Redesigning a 68-residue minibinder against a Sel1 repeat family protein, one variant at a time

The target is a Sel1 repeat family protein from Alphaproteobacteria.

Target sequence: MNKTLMISALSACLLSYGFAHADNHGDNIATSDETFMEAVEAAKSGNYIHAFTLFEMQAEAAQHDAQFNLALLLKSGRGTPQHYHDALKWAWLAHLGGIEKAQMLAEEIVDILPEDTVENVRIAIAERLKERIDNGDKRAITQYARYFREILYDPDYEQSYLWYSIASAVGIDGSQEARDEAASYLEPEVMIALQEEARTTYYGLSFGK

Starting binder sequence: MSDDDDDDEPIYKATDRAVKALKEDGMTPEEILEFFEEFLASSDLPPDTKRAVRRMIVIDIFPDLMDE

Backbone model:
């Protein structure tokens, strides 16, 4: 494979794809590319304590790639004692944020944990996503809608429909199709009741003023 | 390449395939990261695109970086 040809093909795909990462352009250490790469260089050189510190800061700021790397450190116990509960939490949050490799990592961890521990992680994730929504992070709306389908032990198509309806109202791409898919699992009477709930919920959020 | 189709491959899969191909050509994870950093530094890609590419490459190689 010609390296130059492959990179050119990847670059063309990237230009046409419209990659939607939340990108904070300020000098905020919790979100900056410089801090992320400093953490990577620290890990590369074996300074896992420093890598953990920087990745944790960025993970708390909803940098989903940092969440994935943090989950790997926690699962392996590098830079921090091994902690499967938190590794699963960060892996699932990264997955909901679009880091596709994080799904397989989360599945590996779920397979070795007691169900009550996994359920505690589900609760922690829901609380964090709702907090981000309440603080005006639009990305968390579709992540919360996906949580109800993909993370819960039993999918909750009612809540998924509700939150995709809110995502559609704020104009997040792809939300209308996801809303309509969730609606396909609902009886019409339930859907109509959820439309009223979505309206009430929407105007209680900062987006709906 | 302006058409948006439902069958477009997700960009993370294209990145994964590129990294796998470079590994098959004998590049180490460190060499792959350096190669992409030099490519991005010399490219005319938009800044947001450069950031996205860099981060996707890191996602693909980070487990291997920890093991070396």
């Amino acid at each position: 494979m010609n390296k130059t040809l492959m990179i050119s093909a990847l670059s063309a795909c990237l230009l046409s794809y419209g990659f939607a990462h939340a990108d904070n352009h300020g000098d905020n250490i919790a979100t900056s590319d410089e801090t992320f790469m400093e953490a990577v260089e620290a890990a590369k050189s074996g300074n896992y304590i420093h890598a953990f510190t920087l990745f944790e800061m960025q993970a708390e700021a909803a940098q989903h790639d940092a969440q994935f790397n943090l989950a790997l450190l926690l699962k392996s116990g590098r830079g921090t004692p091994q902690h499967y509960h938190d590794a699963l939490k960060w892996a699932w949050l990264a997955h909901l944020g679009g880091i596709e490799k994080a799904q397989m990592l989360a599945e590996e961890i779920v397979d070795i944990l007691p169900e009550d521990t996994v359920e505690n992680v589900r609760i922690a994730i829901a609380e964090r996503l709702k907090e981000r929504i309440d603080n005006g992070d639009k990305r968390a709306i579709t992540q919360y809608a996906r949580y109800f389908r993909e993370i819960l032990y039993d999918p909750d198509y009612e809540q998924s429909y509700l939150w995709y309806s809110i995502a559609s109202a704020v104009g997040i791409d792809g939300s209308q199709e996801a809303r309509d898919e969730a609606a396909s699992y609902l009886e019409p009477e339930v859907m109509i009741a959820l439309q009223e709930e979505a309206r009430t919920t929407y105007y209680g959020l900062s987006f709906g003023k | 390449m302006s058409d948006d189709d439902d069958d477009d491959e997700p960009i993370y899969k294209a990145t994964d395939r590129a990294v796998k191909a470079l590994k098959e050509d004998g590049m180490t994870p460190e060499e792959i990261l350096e190669f992409f950093e030099e490519f991005l530094a010399s490219s005319d890609l938009p800044p947001d695109t450069k950031r996205a590419v860099r981060r996707m490459i890191v996602i693909d190689i980070f487990p291997d970086l920890m093991d070396e």

Every structure and every binding outcome described here is computed, not measured in a laboratory.

1. Variant A18I and L33F on the binder; predicted affinity is matched to the parent sequence, which stays as it was. Position 18 is in the binder's first helix, where the small alanine touches the target's M6. Isoleucine keeps that contact and reaches the target's L10. Position 33, in the second helix, has no steady target contact as leucine, while phenylalanine rests against the target's M37. Other contacts fade, including the salt bridge from the binder's D16 to the target's K101, which may offset the added greasy contact.

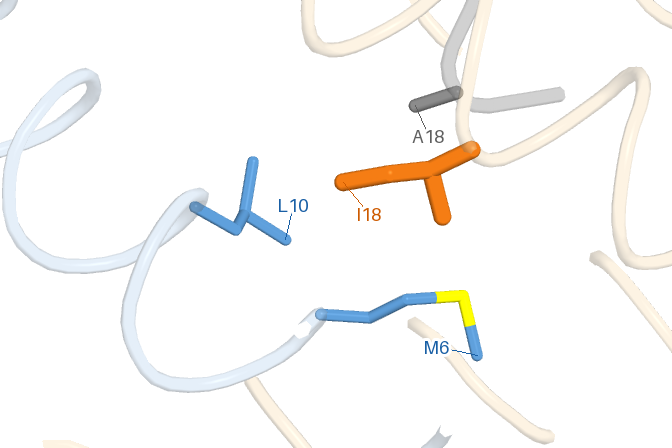
Close-up of A18I, with the old side chain in gray, the new one in orange and the target's M6 and L10 in blue. Here and below, any dashes link polar atoms that lie close in one sampled model; the text goes by what most predictions agree on, which may be fewer bonds.

2. The variant carrying D4S and L22Q will presumably show predicted binding on par with the parent sequence, which is kept. D4 lies in the binder's loose, acidic leading segment and touches nothing steadily, either as aspartate or as serine. L22, in the first helix, lies against the target's K3 and M6. Glutamine holds on to M6 but loses K3. Swapping a greasy side chain for a polar one might be expected to cost something here, yet the prediction shows no clear penalty, perhaps because the M6 contact survives.

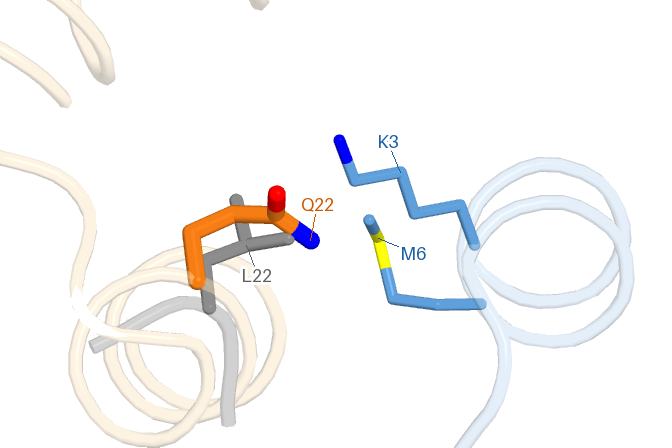
Close-up of L22Q beside the target's K3 and M6.

3. My guess is that A18Y together with A52S leaves binding unchanged, as the model predicts, so neither edit is carried forward. At position 18, tyrosine spreads over the target's M6, A9 and L10, where alanine touches only M6. At position 52, in the third helix, alanine sits against the target's F19; serine gives that up for marginal contact with Y17 and D23. Extra contact at one site and less at the other may roughly cancel, though the pair cannot be separated.

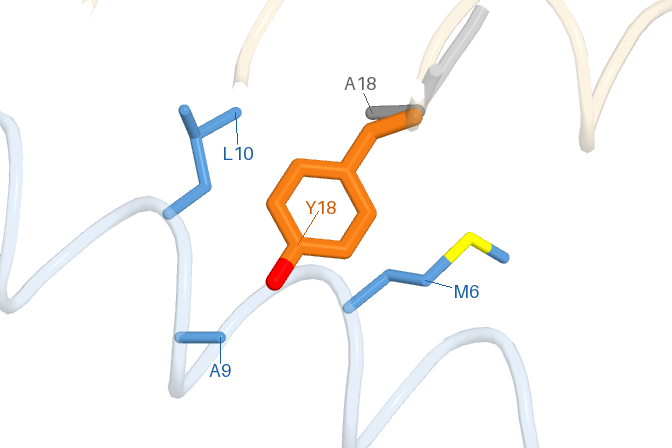
Close-up of A18Y with the target's M6, A9 and L10.

4. Swapped into the parent sequence, the A18L and L45R changes impair predicted binding to the target, and the parent stays in place. A18 touches the target's M6, and L45, in the loop before the third helix, only grazes the target's L15. The model does not settle on a reliable placement for this variant, so its new contacts cannot be read. Putting a positive charge where a greasy leucine was could be part of the trouble, but the two edits were never tested apart.

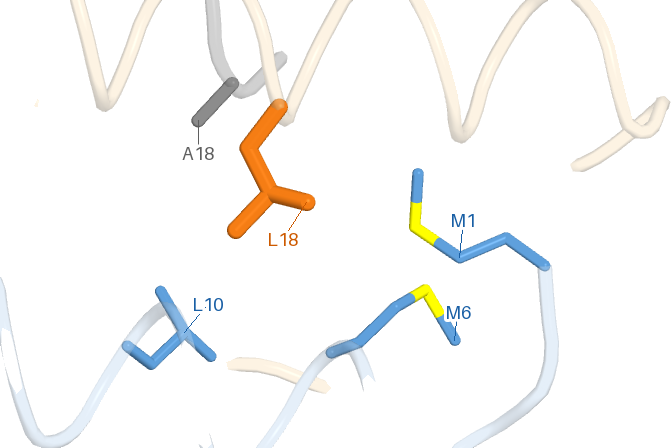
Close-up of A18L near the target's M1, M6 and L10.

5. Incorporating I59G will reduce affinity, according to the prediction, and the parent sequence is retained. I59 is in the third helix and lies among the target's D65, F68, I99 and K101, so a single side chain reaches four residues. Glycine has no side chain to fill that space, and the model no longer gives a dependable pose. The likely reason is simply the loss of that greasy bulk.

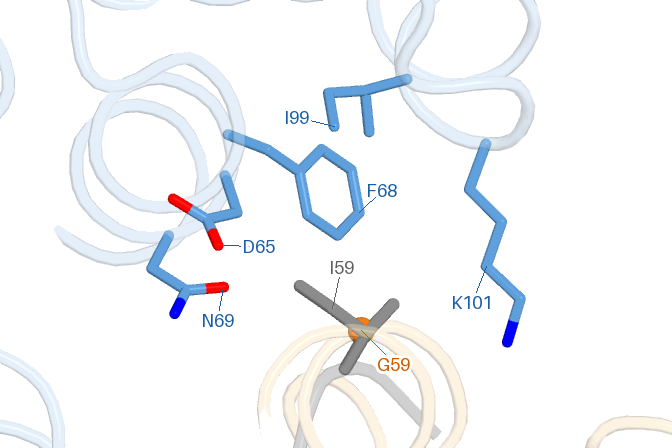
Close-up of I59G with the target's D65, F68, N69, I99 and K101.

6. Variant R51I and V58I on the binder; predicted affinity is increased relative to the parent sequence, and this pair becomes part of the new parent. Both positions are in the third helix. R51 makes a hydrogen bond to the target's H25 and a salt bridge with its D33; isoleucine keeps only packing against D33. V58 touches the target's F36, M37 and V40, and the slightly larger isoleucine touches the same three. A fuller greasy fit at 58 may help, but the contacts do not explain why losing the charged interactions at 51 is tolerated. The binder's R55 still pairs with D33 and now also reaches H25.

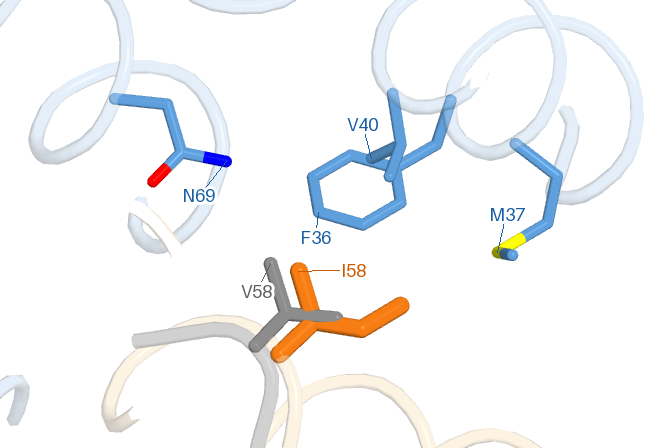
Close-up of V58I with the target's F36, M37, V40 and N69.

7. The P47E variant will presumably show predicted binding on par with the parent sequence, so the proline stays. Position 47 is at the start of the third helix and has no steady contact with the target, before or after the edit. Only small shifts appear elsewhere: the binder's L22 and F35 regain contacts with the target's M6 and K3, while L45 lets go of L15. A side chain this far from the target has little direct means of changing the predicted binding.

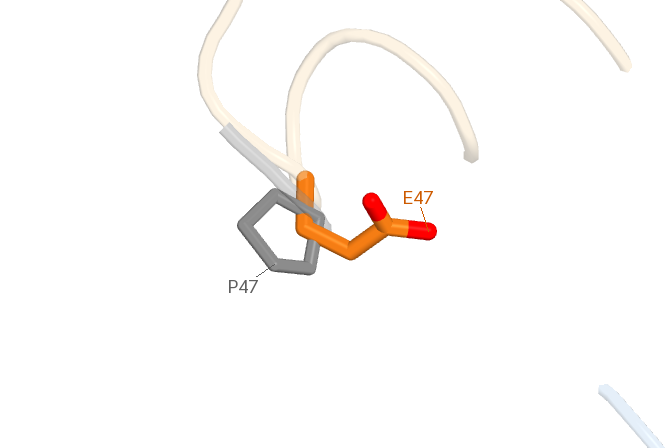
Close-up of P47E, where no target residue is close enough to be drawn.

8. My guess is that D60N strengthens binding, in line with the prediction, and asparagine joins the parent sequence. D60, in the third helix, forms a salt bridge with the target's K101. Asparagine is similar in size but uncharged, so it stays against K101 without the charge pairing. On charge alone this looks like a loss, and the contacts do not really account for the gain. Two things stand beside it: the binder's D16 still pairs with K101, and I59 now also rests against the target's I99.

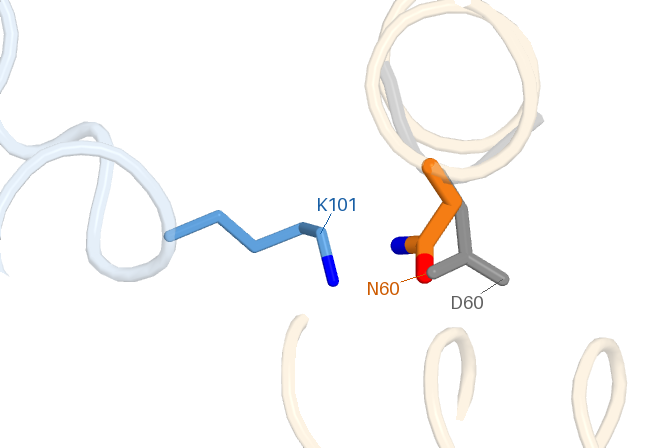
Close-up of D60N with the target's K101.

9. Swapped into the parent sequence, the D48Q and L65A changes greatly impair predicted binding to the target, and both are dropped. D48, near the start of the third helix, has no steady contact in the parent. L65, near the end of that helix, lies along the target's K44. The model loses any trustworthy pose for the variant. Alanine offers much less greasy surface than leucine, which makes L65A a reasonable suspect, but a paired test cannot assign the blame.

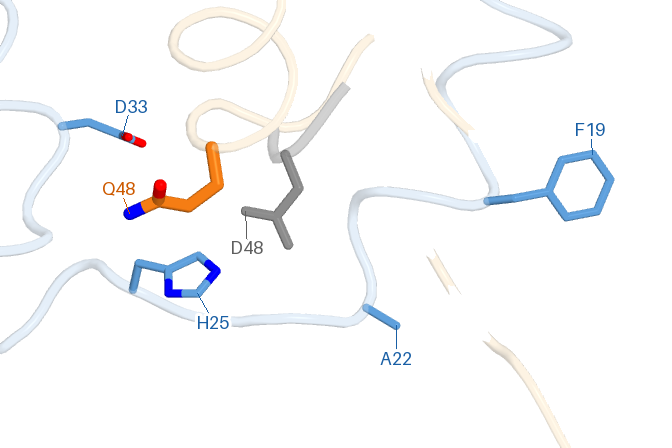
Close-up of D48Q with the target's F19, A22, H25 and D33.

10. Incorporating D16R will reduce affinity by a large margin in the model, and the parent sequence is kept. D16, in the first helix, forms a salt bridge with the target's K101. Arginine reverses the charge, placing a positive side chain where the target is already positive, so attraction probably gives way to repulsion. The predicted pose is no longer dependable. As a lone edit, this one ties the loss to position 16 itself.

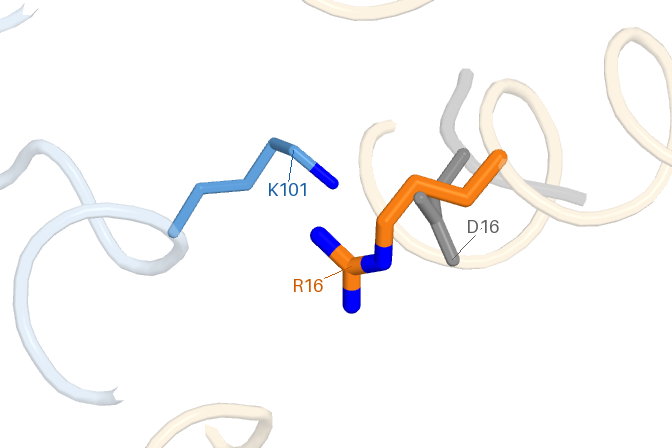
Close-up of D16R laid onto the earlier design's pose, with the target's K101.

11. Variant D6I on the binder; predicted affinity is matched to the parent sequence, which goes on unchanged. D6 belongs to the acidic leading segment, away from the target. Neither the aspartate nor the isoleucine makes a steady contact, and no other contact changes. With nothing on the target for the new greasy side chain to rest against, a neutral result is what one would expect.

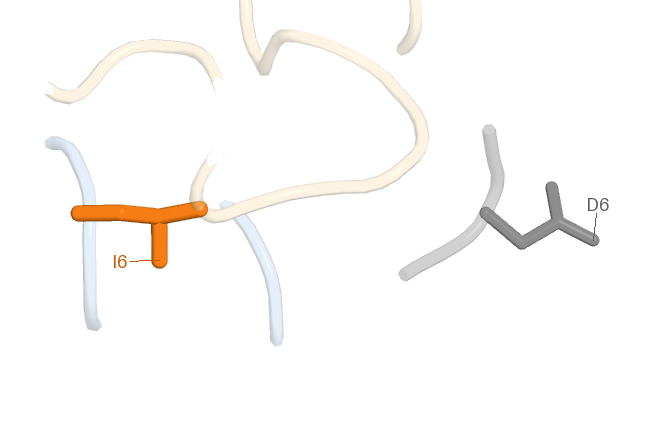
Close-up of D6I with the old binder laid onto the new pose, where no target residue is close enough to be drawn.

12. The variant with F62M and M66V will presumably show stronger predicted binding than the parent sequence, and both edits are carried forward. These residues sit near the end of the third helix. F62 touches the target's A43, F55, N69, L72 and L73; methionine keeps F55, N69 and L72 and adds V40. M66 touches Y48, L73 and R78; valine swaps Y48 for L72, and its backbone hydrogen-bonds to R78. Both sites stay greasy, and the new shapes may simply suit the surface better. The edits came together, so the gain belongs to the pair.

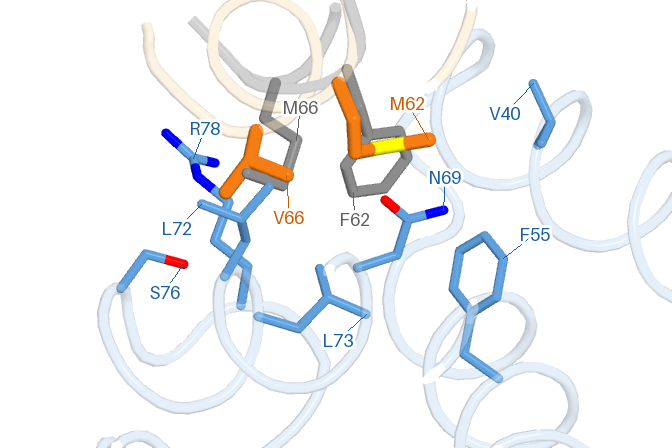
Close-up of F62M and M66V with the target's V40, F55, N69, L72, L73, S76 and R78.

13. My guess, following the model, is that E30D with D48N leaves binding unchanged, so the parent sequence stands. E30, in the second helix, barely reaches the target's K44, whereas aspartate forms a salt bridge with it. D48 only brushes the target's A22 and D23, while asparagine rests on F19. Against these gains, the binder's Y12 loses its contact with the target's E100, and the binder's E9 ends up near that same residue, negative beside negative. That may cancel the benefit.

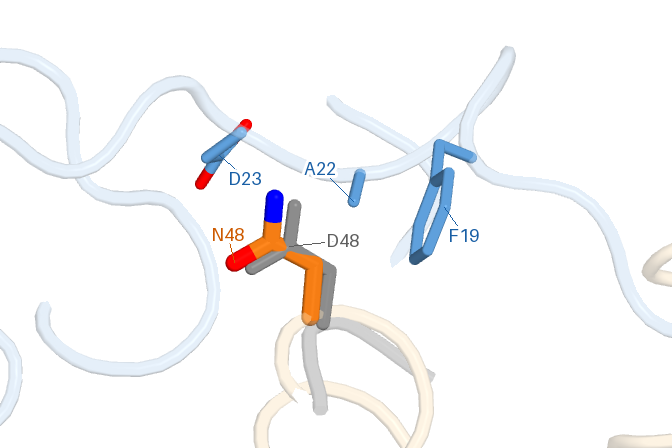
Close-up of D48N with the target's F19, A22 and D23.

14. Swapped into the parent sequence, the F35V and I59V changes impair predicted binding to the target, and neither is kept. F35, in the second helix, covers the target's K3, M6 and I7; valine reaches only I7. I59 covers D65, F68, I99 and K101; valine retains just D65 and F68. Both edits stay greasy but trim the side chain, so lost contact area is the probable cause, with the two shares unknown.

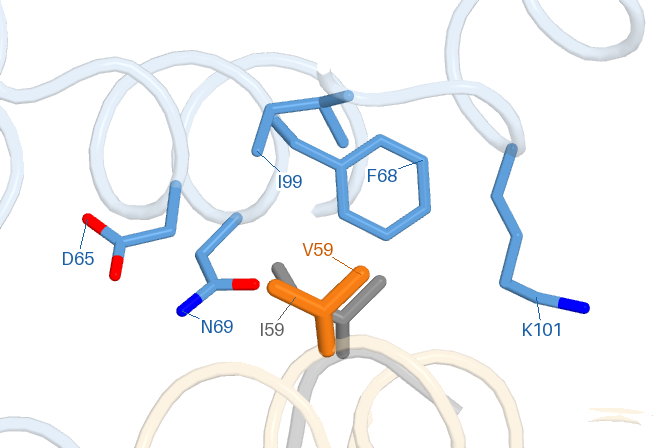
Close-up of I59V with the target's D65, F68, N69, I99 and K101.

15. Incorporating M56L and E68Q will boost affinity, the model predicts, and the pair enters the parent sequence. M56, in the third helix, has no steady target contact, and neither does its leucine replacement. E68 is the binder's last residue and merely grazes the target's Y48 and R78. Glutamine's side chain instead hydrogen-bonds to the target's backbone at A43 and K44. Those new bonds make E68Q the likelier contributor, though M56L was not tested separately.

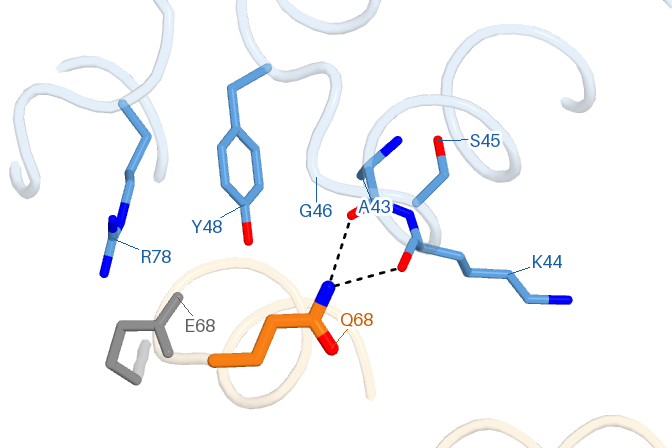
Close-up of E68Q with the target's A43, K44, S45, G46, Y48 and R78.

16. Variant I59N and P63I on the binder; predicted affinity is decreased relative to the parent sequence, which is kept. N59 hydrogen-bonds to the target's D65 and N69 and still touches F68, but I59's contacts with I99 and K101 are gone. P63, one turn further along the third helix, lies on L72; isoleucine keeps that and adds F68. The polar side chain at 59 probably gives up more greasy contact than its hydrogen bonds repay, though P63I could also play a part.

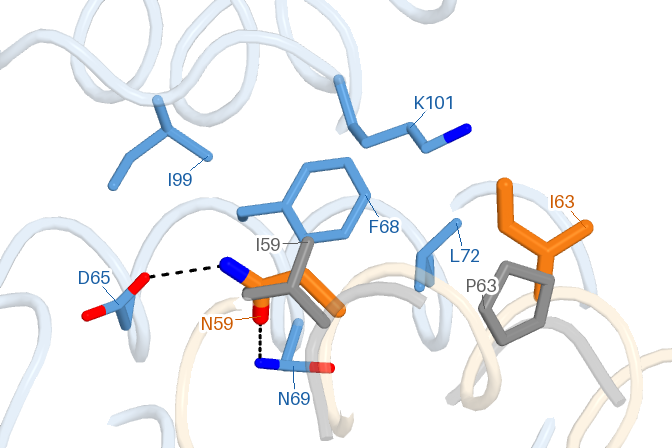
Close-up of I59N and P63I with the target's D65, F68, N69, L72, I99 and K101.

17. For the variant carrying Y12R and I59N, the model predicts far lower affinity than for the parent sequence, so neither edit is adopted. Y12, in the first helix, lies against the target's E100. Arginine has the opposite charge to E100, yet makes no steady contact there. N59 again hydrogen-bonds to D65 but loses F68, I99 and K101. The whole binder shifts in the model, breaking the salt bridges from D16 to K101 and from R54 to D33. A new one, from the binder's D5 to the target's R139, apparently does not compensate.

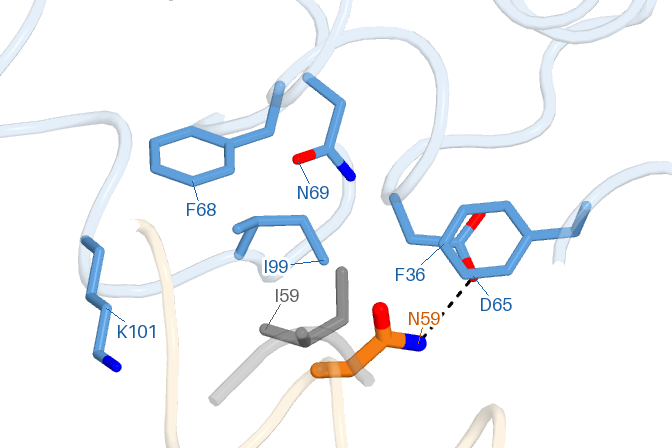
Close-up of I59N with the target's F36, D65, F68, N69, I99 and K101.

The overall best is therefore the parent sequence left by the M56L and E68Q variant. It carries R51I, V58I, D60N, F62M, M66V, M56L and E68Q, and is predicted to bind far better than the starting design.

Final binder sequence: MSDDDDDDEPIYKATDRAVKALKEDGMTPEEILEFFEEFLASSDLPPDTKIAVRRLIIINIMPDLVDQ

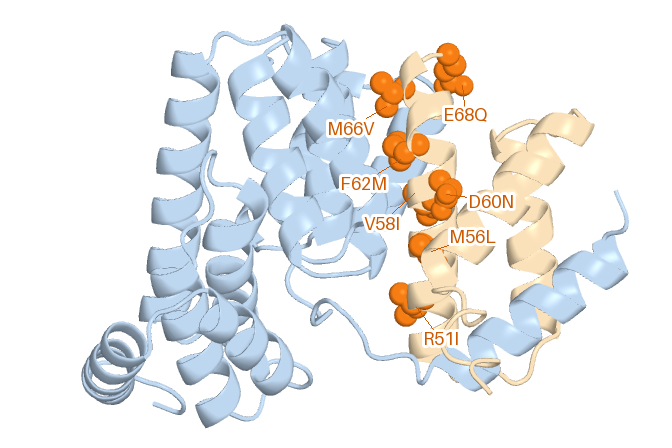
The whole final complex, with the target in pale blue, the binder in pale orange and the side chains that differ from the start as orange spheres.

What this target wants from a binder

The predictions favor a third helix that presents a continuous greasy face. Position 59 is its clearest anchor: every variant that replaces its isoleucine, with glycine, valine or asparagine, is predicted to lose affinity, and glycine does so as a lone edit. Isoleucine is the side chain to keep, being both greasy and large enough to reach the target's D65, F68, I99 and K101. Around it, isoleucine at 58, methionine at 62 and valine at 66 suit the target's greasy patch from F36 to L73, though each arrived with a partner edit. Leucine at 65 is worth keeping, with the caution that its only test was a paired one.

Charge matters at chosen points. The target's K101 favors a negative residue at binder position 16, and a positive one there is predicted to be very costly. Position 60 does better with neutral asparagine, so more negative charge near K101 is not automatically better. Arginines at 54 and 55 pair with the target's acidic D33 and D65 in the final model, although neither was edited. At the tail, glutamine at 68 can hydrogen-bond to the target's backbone.

Other positions are more forgiving. Position 18 accepts isoleucine or tyrosine without predicted gain, so more contact there is no guarantee of improvement; leucine appeared only in a losing pair, which leaves its own effect open. Positions 6 and 47, away from the target, appear neutral. The main things to avoid are shrinking or polarizing position 59 and reversing the charge at 16. Trimming F35 or replacing Y12 also looks risky, but each was tried only alongside a change at 59, so those warnings remain tentative.